# Shaping a minibinder for an Anopheles MD-2-related protein

The starting design was a helical, 78-residue minibinder set against an MD-2-related lipid-recognition domain-containing protein from Anopheles.

Starting binder: MSESQLESSSLWARFMSKYYSLEELLEMMEKQMAEFDSLEKQKKEQGGKFTEKQLDRALEVLENMIMIAAVIIVKLQQ

Target: MLKAFLYALCIVSAGSLKVVFENFVQLSGFDILLADLRVRKFNRTMTVLNGSFIVLNPLNNSFELTLDLFHSRLGNQQFNHYPMKLPACGCCDFFDNLQMTYERQVSVIENLPEIGECPFSPRHVNMIDFAFPQEVVSTVMPRGLWKALITAKLDGKEMVSYYFLVKGYDDF

Predicted complex (target, then binder):
Amino acid sequence: MLKAFLYALCIVSAGSLKVVFENFVQLSGFDILLADLRVRKFNRTMTVLNGSFIVLNPLNNSFELTLDLFHSRLGNQQFNHYPMKLPACGCCDFFDNLQMTYERQVSVIENLPEIGECPFSPRHVNMIDFAFPQEVVSTVMPRGLWKALITAKLDGKEMVSYYFLVKGYDDF
Amino acid sequence: MSESQLESSSLWARFMSKYYSLEELLEMMEKQMAEFDSLEKQKKEQGGKFTEKQLDRALEVLENMIMIAAVIIVKLQQ
């Protein structure tokens, strides 16, 4: 135990963590949610998301979201499954927690559901030059390439899946 | 660390704390500690050096423990 904590202290980075969007891909469920999002270079060091999550069907807590995280320390396609994840939760509950915890960071996203809004009605959730908000992750997050896989299931059946790729690095 | 960075670490840990009980977090931590101890035992048995793959995994385990600990701290403050 003590040795592990001492080693952990030695790997804490001296630089400030910076995270940027690398890519976005929707894998399934285009008839329920159409994620018409693109990662675009905003300047030499920053990328943004542009477009919309187009919600085609009302979503309630029977739609359960999971978030699985995968990490590539070397920044290549060799990913390891990260042990901390978002276990299955109702989609309305997820958005309530998102709004309560990250209100300032998500306030620039148009048409997110309000706290307590359930079902989440069909709409265009719009992102206009949306940069990754640095406050949504821990400053001790391991650097490298991260894949965040989001899956929505109804009665145990996968209905929608998509992922973000983000890159974390030290900004000296 | 800046004050803004300390606040963001707290926000992330607060967000994640809603999905795990303290018992679940302690179990996750115990699993990481056990894996680290196993890697150290393997190092001793093979001449005192990690392979490149083992070293990479050991560092990853330590990073996981730091992040789990941050969430545990939030749970203890609630």
């Amino acid at each position: 135990m003590l040795k592990a904590f001492l080693y952990a202290l030695c790997i804490v980075s001296a630089g400030s963590l910076k995270v940027v969007f690398e890519n976005f891909v929707q894998l399934s469920g285009f008839d329920i949610l159409l994620a018409d999002l693109r990662v675009r270079k905003f300047n030499r060091t920053m990328t943004v998301l542009n477009g919309s999550f187009i919600v085609l069907n009302p979503l309630n807590n029977s739609f359960e979201l999971t978030l699985d995280l995968f990490h590539s320390r070397l920044g290549n396609q060799q990913f390891n499954h990260y042990p901390m994840k978002l276990p299955a939760c109702g989609c309305c509950d997820f958005f309530d927690n998102l709004q309560m915890t990250y209100e300032r960071q998500v306030s620039v996203i148009e048409n997110l559901p309000e706290i307590g809004e359930c079902p989440f009605s069909p709409r265009h959730v719009n992102m206009i030059d949306f940069a990754f908000p640095q406050e949504v992750v821990s400053t001790v997050m391991p650097r490298g390439l991260w894949k965040a896989l989001i899956t929505a299931k109804l009665d145990g059946k996968e209905m929608v899946s998509y992922y973000f790729l983000v890159k974390g690095y030290d900004d000296f | 660390m800046s004050e803004s960075q300390l606040e963001s670490s707290s926000l992330w840990a607060r967000f994640m704390s809603k999905y795990y009980s303290l018992e679940e977090l302690l179990e996750m931590m115990e699993k990481q500690m056990a894996e680290f101890d196993s890697l150290e035992k393997q190092k001793k048995e093979q001449g005192g050096k990690f392979t490149e793959k083992q070293l990479d995994r050991a560092l990853e385990v330590l990073e996981n423990m730091i992040m789990i600990a941050a969430v545990i701290i939030v749970k203890l403050q609630q």

The binder's second helix lay across the target's Met84–Cys89 loop and the helical stretch from Phe94 to Tyr102. Its third and fourth helices met the target's N-terminal helix and the surface around Met84, and the fourth also reached target Arg73 and Val140–Pro142. All structures and effects described here are computational predictions, untested by experiment.

## The Phe94–Tyr102 patch and its neighbouring loop

The first variant, Phe15Ile, replaced a binder ring that rested against target Phe94, Asn97, Leu98, Thr101 and Tyr102. With this mutation introduced, predicted affinity fell below that of the starting design. Isoleucine only grazed target Leu86 and Tyr102, suggesting that a short, branched side chain could not span this largely hydrophobic patch.

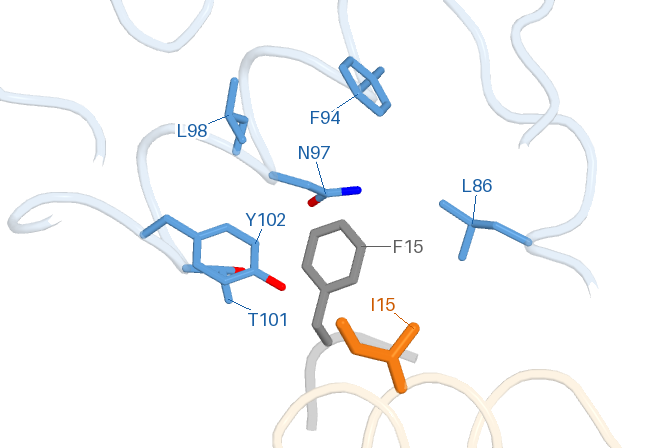
Phe15Ile, with the old side chain gray, the new one orange and target residues, including Phe94, Leu98 and Tyr102, blue. Dashes in these pictures mark polar contacts in a single prediction; some don't hold up in repeat predictions, and the text doesn't count them.

Met28Ile changed a third-helix residue that touched target Met84. Predicted affinity went up, and this variant became the current lead. Ile28 met target Pro83 instead, as did binder Gln32, so the stiffer side chain may have seated the helix better against the proline ring.

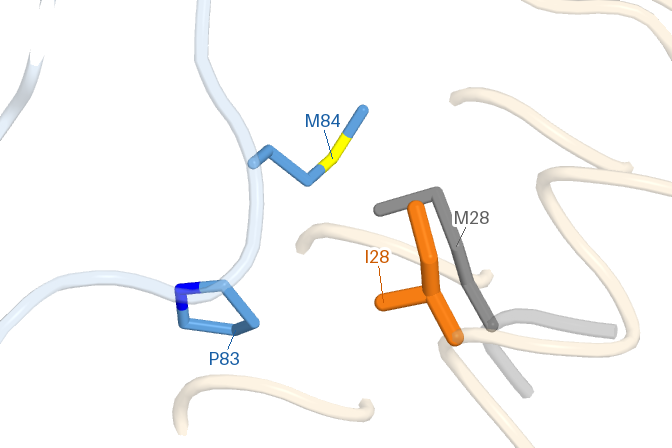
Met28Ile beside target Pro83 and Met84.

Arg14Lys altered a second-helix position with no lasting target contact. Against the current lead, modelled binding was equivalent, and the mutation was not kept. Lysine preserved the charge and likewise found no partner.

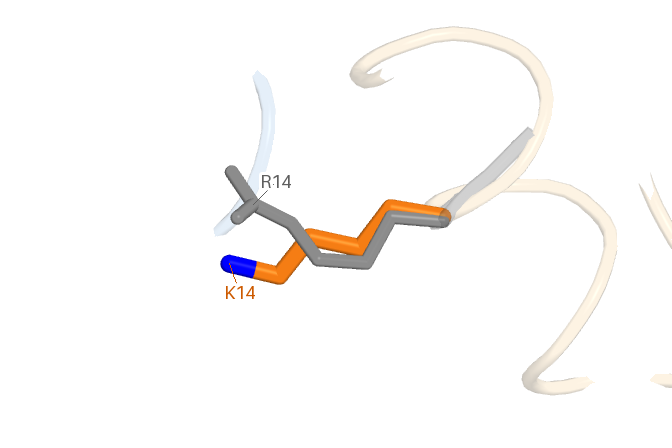
Arg14Lys, with no target residue near enough to draw.

Tyr19Leu removed a second-helix ring that touched target Leu86, Pro87 and Cys89 and hydrogen-bonded to Asn97. Relative to the current lead, the variant was predicted to bind worse. Leucine retained only Leu86 and Pro87, while binder Phe15 lost target Phe94 and Leu98. Tyrosine may therefore have helped position its neighbour.

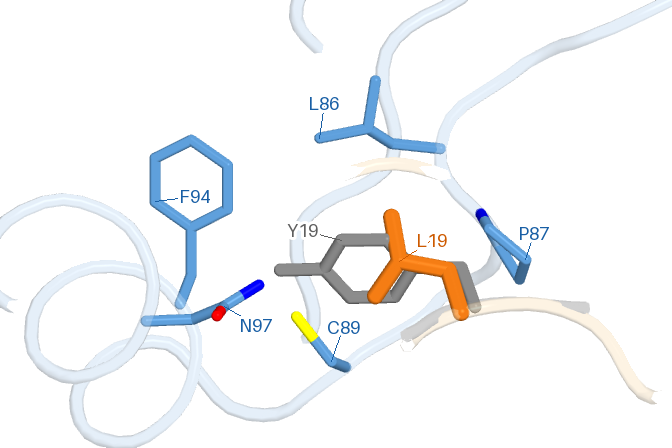
Tyr19Leu near target Leu86, Pro87, Cys89 and Asn97.

## Arg73, the loops and the target's N-terminal helix

Glu7Leu/Asp56Asn removed two binder acids: Glu7, in the first helix, brushed target Arg104, and Asp56, in the fourth, formed a salt bridge with target Arg73. With both mutations introduced, computed affinity rose, giving a new lead. Leu7 had no stable contact, whereas Asn56 hydrogen-bonded to Arg73 and touched target Leu74. A neutral amide costs less to bury than a charge, which may have helped, but neither mutation was tested alone.

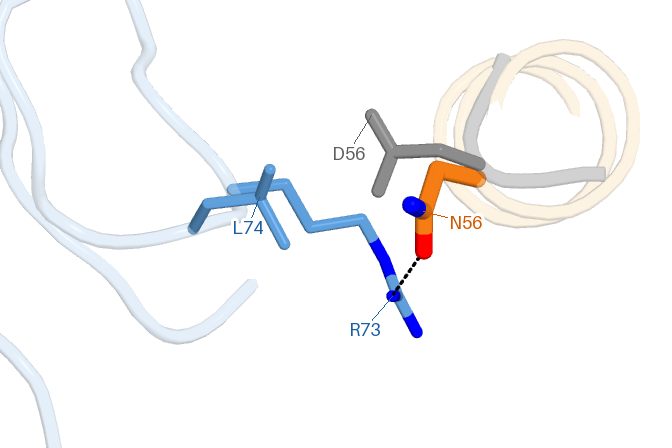
Asp56Asn beside target Arg73 and Leu74.

Tyr19Phe/Met33Phe/Lys49Glu changed the tyrosine bonded to target Asn97, a third-helix methionine touching target Met1, and a loop lysine without a partner. Predicted affinity went down. Phe33 added target Ala4 and Phe5, and Glu49 stayed free, but binder positions 19 and 15 both lost their hydrogen bonds to Asn97. Those losses may have contributed, although the three mutations' effects could not be separated.

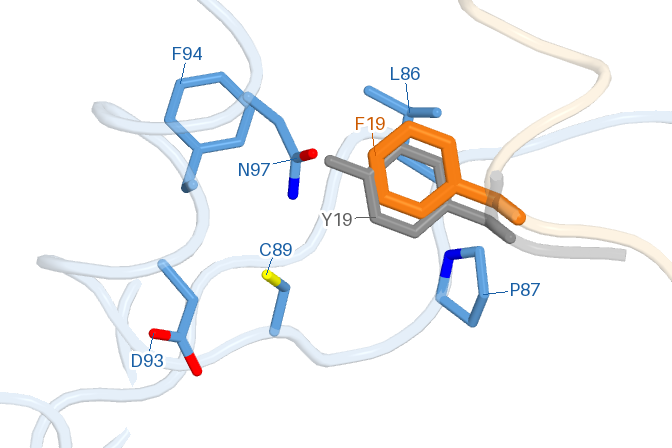
Tyr19Phe near target Leu86, Pro87 and Asn97.

Ile66Leu altered a fourth-helix residue lying against target Ala8, Ile11 and Val140. Compared with the current lead, predicted binding was equivalent, so isoleucine stayed. Leucine exchanged target Ile11 for Leu9 and kept the rest, suggesting that this nonpolar surface accepted either shape.

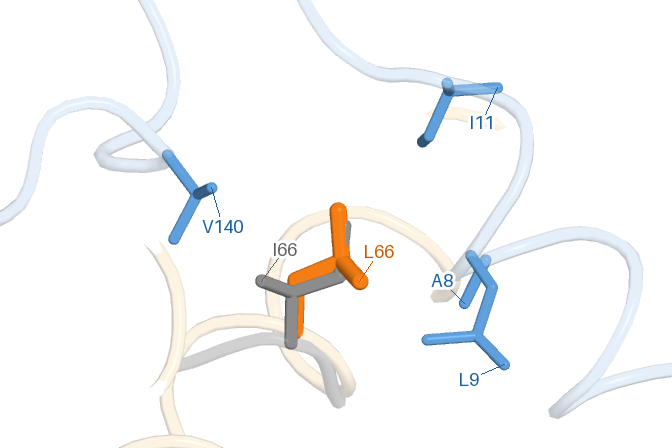
Ile66Leu among target Ala8, Leu9, Ile11 and Val140.

Asn64Val replaced a fourth-helix amide resting on target Tyr82 and Pro83. Relative to the current lead, it was predicted to bind far worse. Valine kept those neighbours, but binder Ile28 and Gln32 lost Pro83, and binder Asn56 lost its bond to target Arg73. Branching near the backbone may have disturbed how the helices sat, though valine's own contacts did not explain so large a drop.

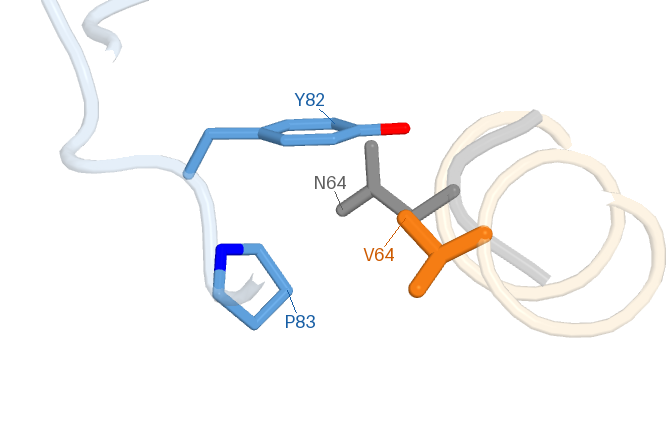
Asn64Val against target Tyr82 and Pro83.

Tyr19Phe/Val71His again changed the tyrosine bonded to target Asn97, now with a fourth-helix valine touching target Met84. With the pair introduced, modelled affinity held steady, and the lead was unchanged. His71 kept Met84 and Phe19 kept its loop contacts, but the hydrogen bonds to Asn97 disappeared. Either that loss was cheap or the histidine offset it.

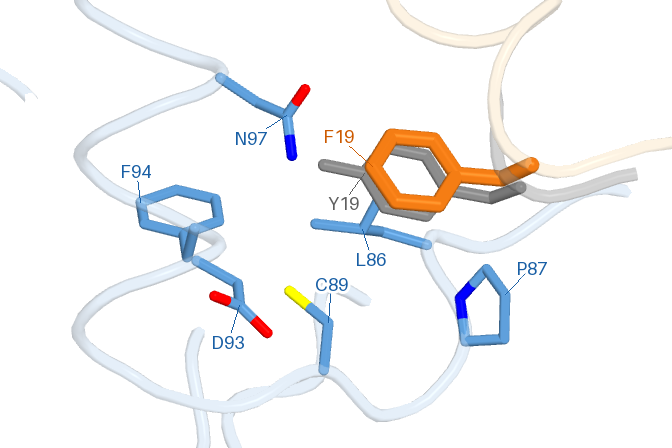
Tyr19Phe with target Leu86, Pro87, Cys89 and Asn97.

Leu6Tyr/Leu62Met/Ile66Phe combined a free first-helix position with two in the fourth helix. Binder Leu62 had touched target Ala4, Tyr7, Ala8 and Ile11, and binder Ile66 had touched target Ala8, Ile11 and Val140. Predicted affinity for this variant went down. Neither new residue at 6 or 62 held a contact, and Phe66 kept only Val140, pointing to a poorer fit against the target's N-terminal helix.

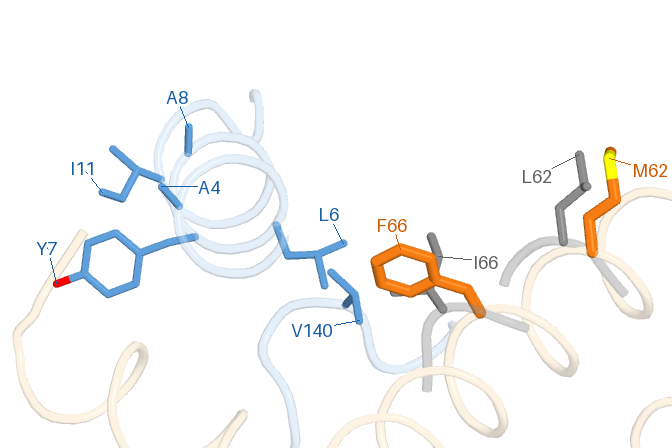
Leu62Met and Ile66Phe near target Ala4, Tyr7, Ala8, Ile11 and Val140.

## The surface from Met84 to Tyr102 and the Glu135–Pro142 segment

Phe15Lys/Glu60Gln/Met67Phe changed the binder's ring on the Phe94–Tyr102 patch, a glutamate hydrogen-bonded to target His71 and Asn80, and a methionine against target Ser138 and Val140–Pro142. Against the current lead, computed binding was far weaker. Gln60 kept the bond to target His71, and Phe67 reached target Tyr82 and Trp146, but Lys15 made only a hydrogen bond to target Asn97. Trading aromatic packing for a charge was a plausible cause, though it was not isolated.

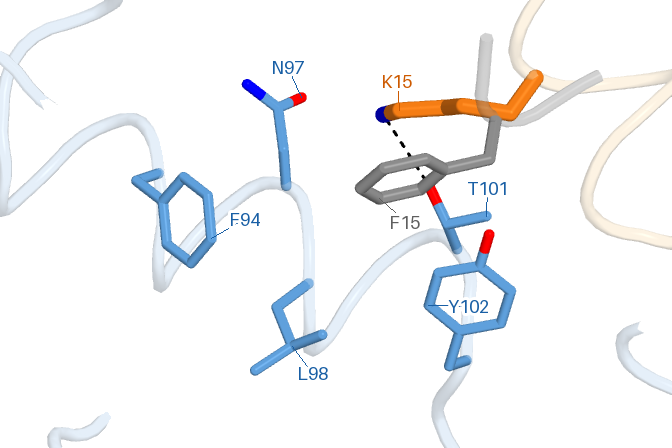
Phe15Lys facing target Phe94, Asn97, Leu98, Thr101 and Tyr102.

In Trp12Phe/Met65Ile/Val71His, the second-helix tryptophan had touched target Met84 and Val137, the methionine target Ala4 and Phe5, and the valine target Met84. This variant was predicted to bind better than the current lead and replaced it. Phe12 met target Leu69 and Val136, forming a backbone-to-backbone hydrogen bond with the latter. Ile65 touched target Phe5 and Ala8, and binder His71 stayed on Met84. The smaller ring may have let the backbones approach, although the gain belonged to the trio and came despite lost hydrogen bonds to target Arg73 and Asn80.

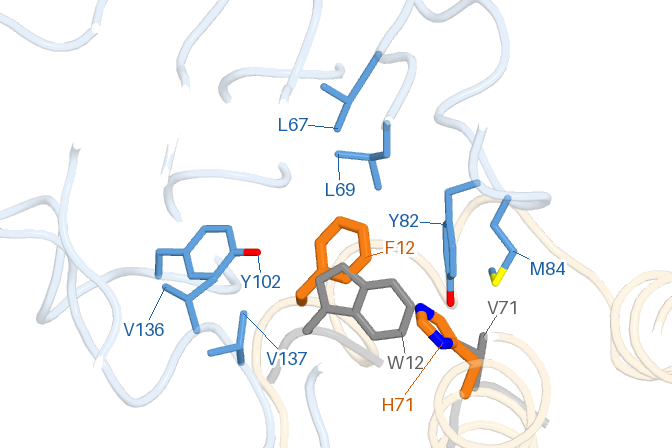
Trp12Phe and Val71His near target Leu69, Met84, Val136 and Val137.

Leu25Trp enlarged a third-helix residue touching target Met84. With it introduced, expected affinity fell. Tryptophan still touched Met84, but binder Tyr20 no longer did, so the bulky ring may have crowded a shared surface.

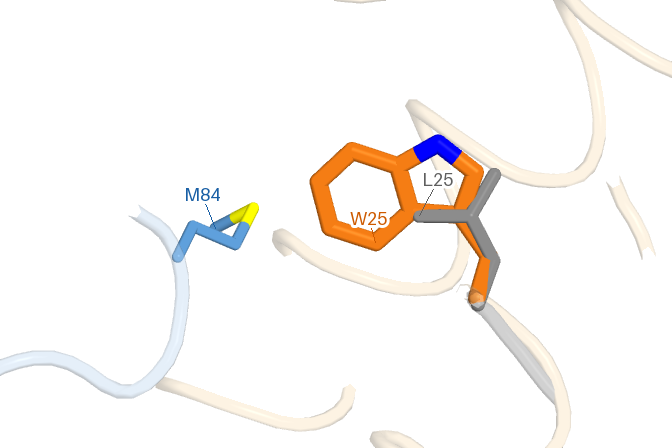
Leu25Trp beside target Met84.

In Leu6Asn/Met67Phe/Ile68Phe, the leucine had touched target Val140 and made a backbone hydrogen bond to Ser138. The methionine had met target Tyr82, Met141 and Pro142, while the isoleucine skimmed target Tyr82–Met84. Predicted affinity went down. Both new rings made fuller contact, but Asn6 only brushed Ser138, and binder Leu25, Gln32 and Asn64 lost contacts with target Met84 or Pro83. Crowding or a loosened first helix could each have been responsible.

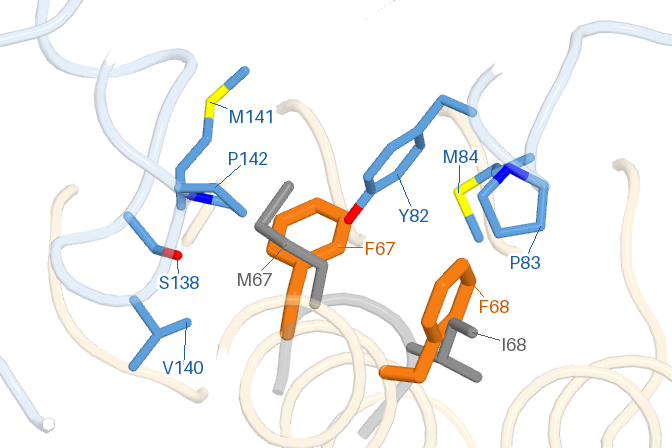
Met67Phe and Ile68Phe near target Tyr82–Met84 and Val140–Pro142.

## The binder's periphery and contact face

Ser38Glu added a charge at a third-helix position with no persistent target contact. Beside the current lead, predicted binding was equivalent, and serine was retained. Glutamate also stayed clear of the target, which probably explained the tolerance.

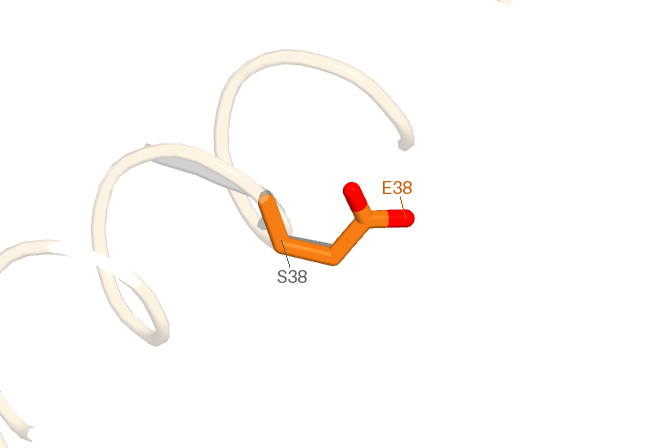
Ser38Glu, with no target residue close enough to show.

Lys53Glu/His71Val reversed a fourth-helix charge that had no target partner and restored valine where histidine touched target Met84. Relative to the current lead, it was expected to bind worse. Glu53 remained free and Val71 kept Met84, but binder Leu25 lost Met84 and binder Met67 lost target Met141. Histidine may have supported the surrounding packing, though an effect of the charge reversal could not be excluded.

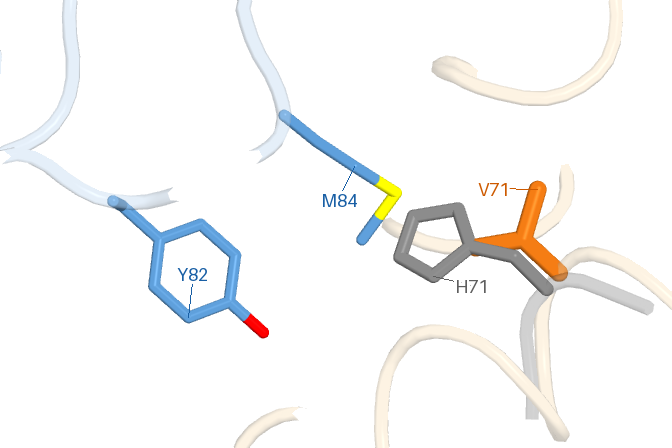
His71Val beside target Tyr82 and Met84.

Phe15Ile/Phe36Lys/His71Asn replaced the binder's ring on the Phe94–Tyr102 patch, a third-helix ring against target Ala4 and Tyr7, and the histidine on target Met84. With these introduced, predicted affinity fell sharply. Asn71 kept Met84, but Ile15 scarcely reached the target and Lys36 held no contact. Losing aromatic packing at separate sites probably compounded the damage.

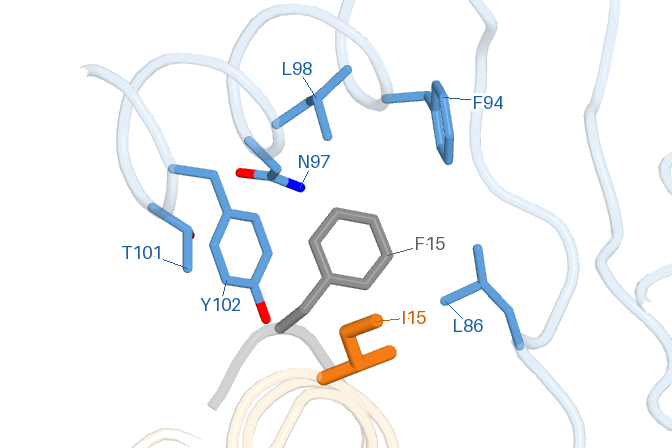
Phe15Ile near target Leu86, Phe94, Leu98 and Tyr102.

Leu11Pro/Phe15Leu changed the same ring at position 15 and a second-helix leucine that touched target Tyr102 and Gln105 and paired its backbone with target Glu135 and Val136. Computed affinity for this variant went down. Pro11 lost Gln105 and those backbone bonds, consistent with proline having no amide hydrogen to donate. Leu15 reached only target Thr101 and Tyr102, so either mutation could have caused the decline.

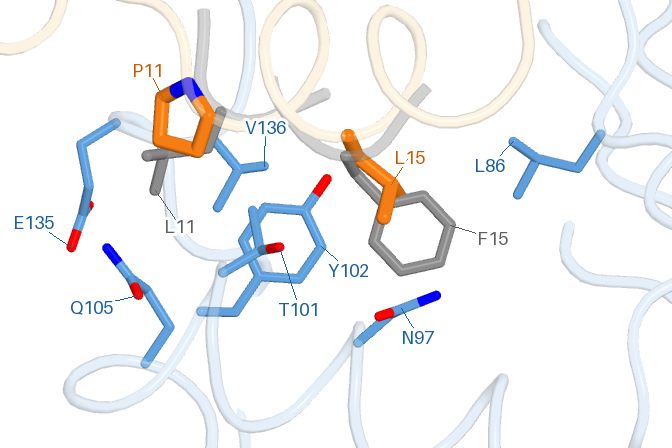
Leu11Pro and Phe15Leu near target Thr101, Tyr102, Glu135 and Val136.

## The interface as a whole

The best design carried Glu7Leu/Trp12Phe/Met28Ile/Asp56Asn/Met65Ile/Val71His. It was predicted to bind far better than the start, with a confidently modelled interface.

Final binder: MSESQLLSSSLFARFMSKYYSLEELLEIMEKQMAEFDSLEKQKKEQGGKFTEKQLNRALEVLENIIMIAAHIIVKLQQ

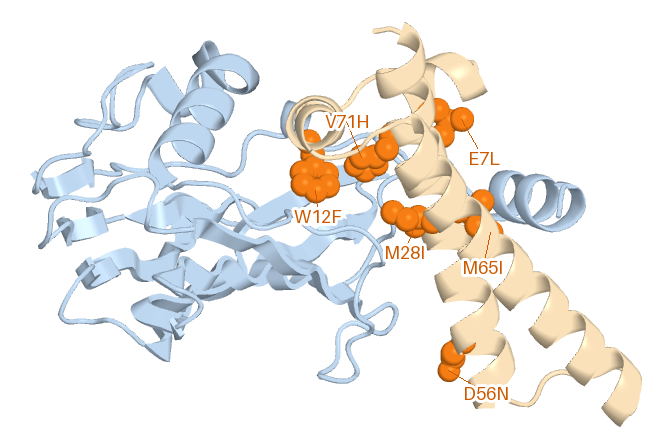
The final complex, with the target pale blue, the binder pale orange and side chains that differ from the start as orange spheres.

The predictions favored phenylalanine at binder position 15, spanning the target's Phe94–Tyr102 patch; every variant that replaced it fared worse. Position 19 suited an aromatic ring along target Leu86–Cys89, with the value of its hydroxyl less certain. Binder Leu11 and Phe12 combined hydrophobic contact with backbone hydrogen bonds at target Glu135 and Val136.

Around target Tyr82–Met84, the models favored moderately sized binder residues: Leu25, Ile28, Asn64 and, more tentatively, Met67 and His71. The target's N-terminal helix suited nonpolar partners, namely Phe36, Leu62, Ile65 and either isoleucine or leucine at 66. Binder position 56 did not need a charge to engage target Arg73, and positions 14 and 38 tolerated the changes tried.

The predictions argued against aliphatic or charged replacements at 15, leucine at 19, tryptophan at 25 and valine at 64. Combined variants also cast doubt on proline at 11 and phenylalanine at 66 to 68. Larger side chains sometimes gained contacts while other binder residues lost theirs, so the models favored residues that fitted without displacing their neighbours.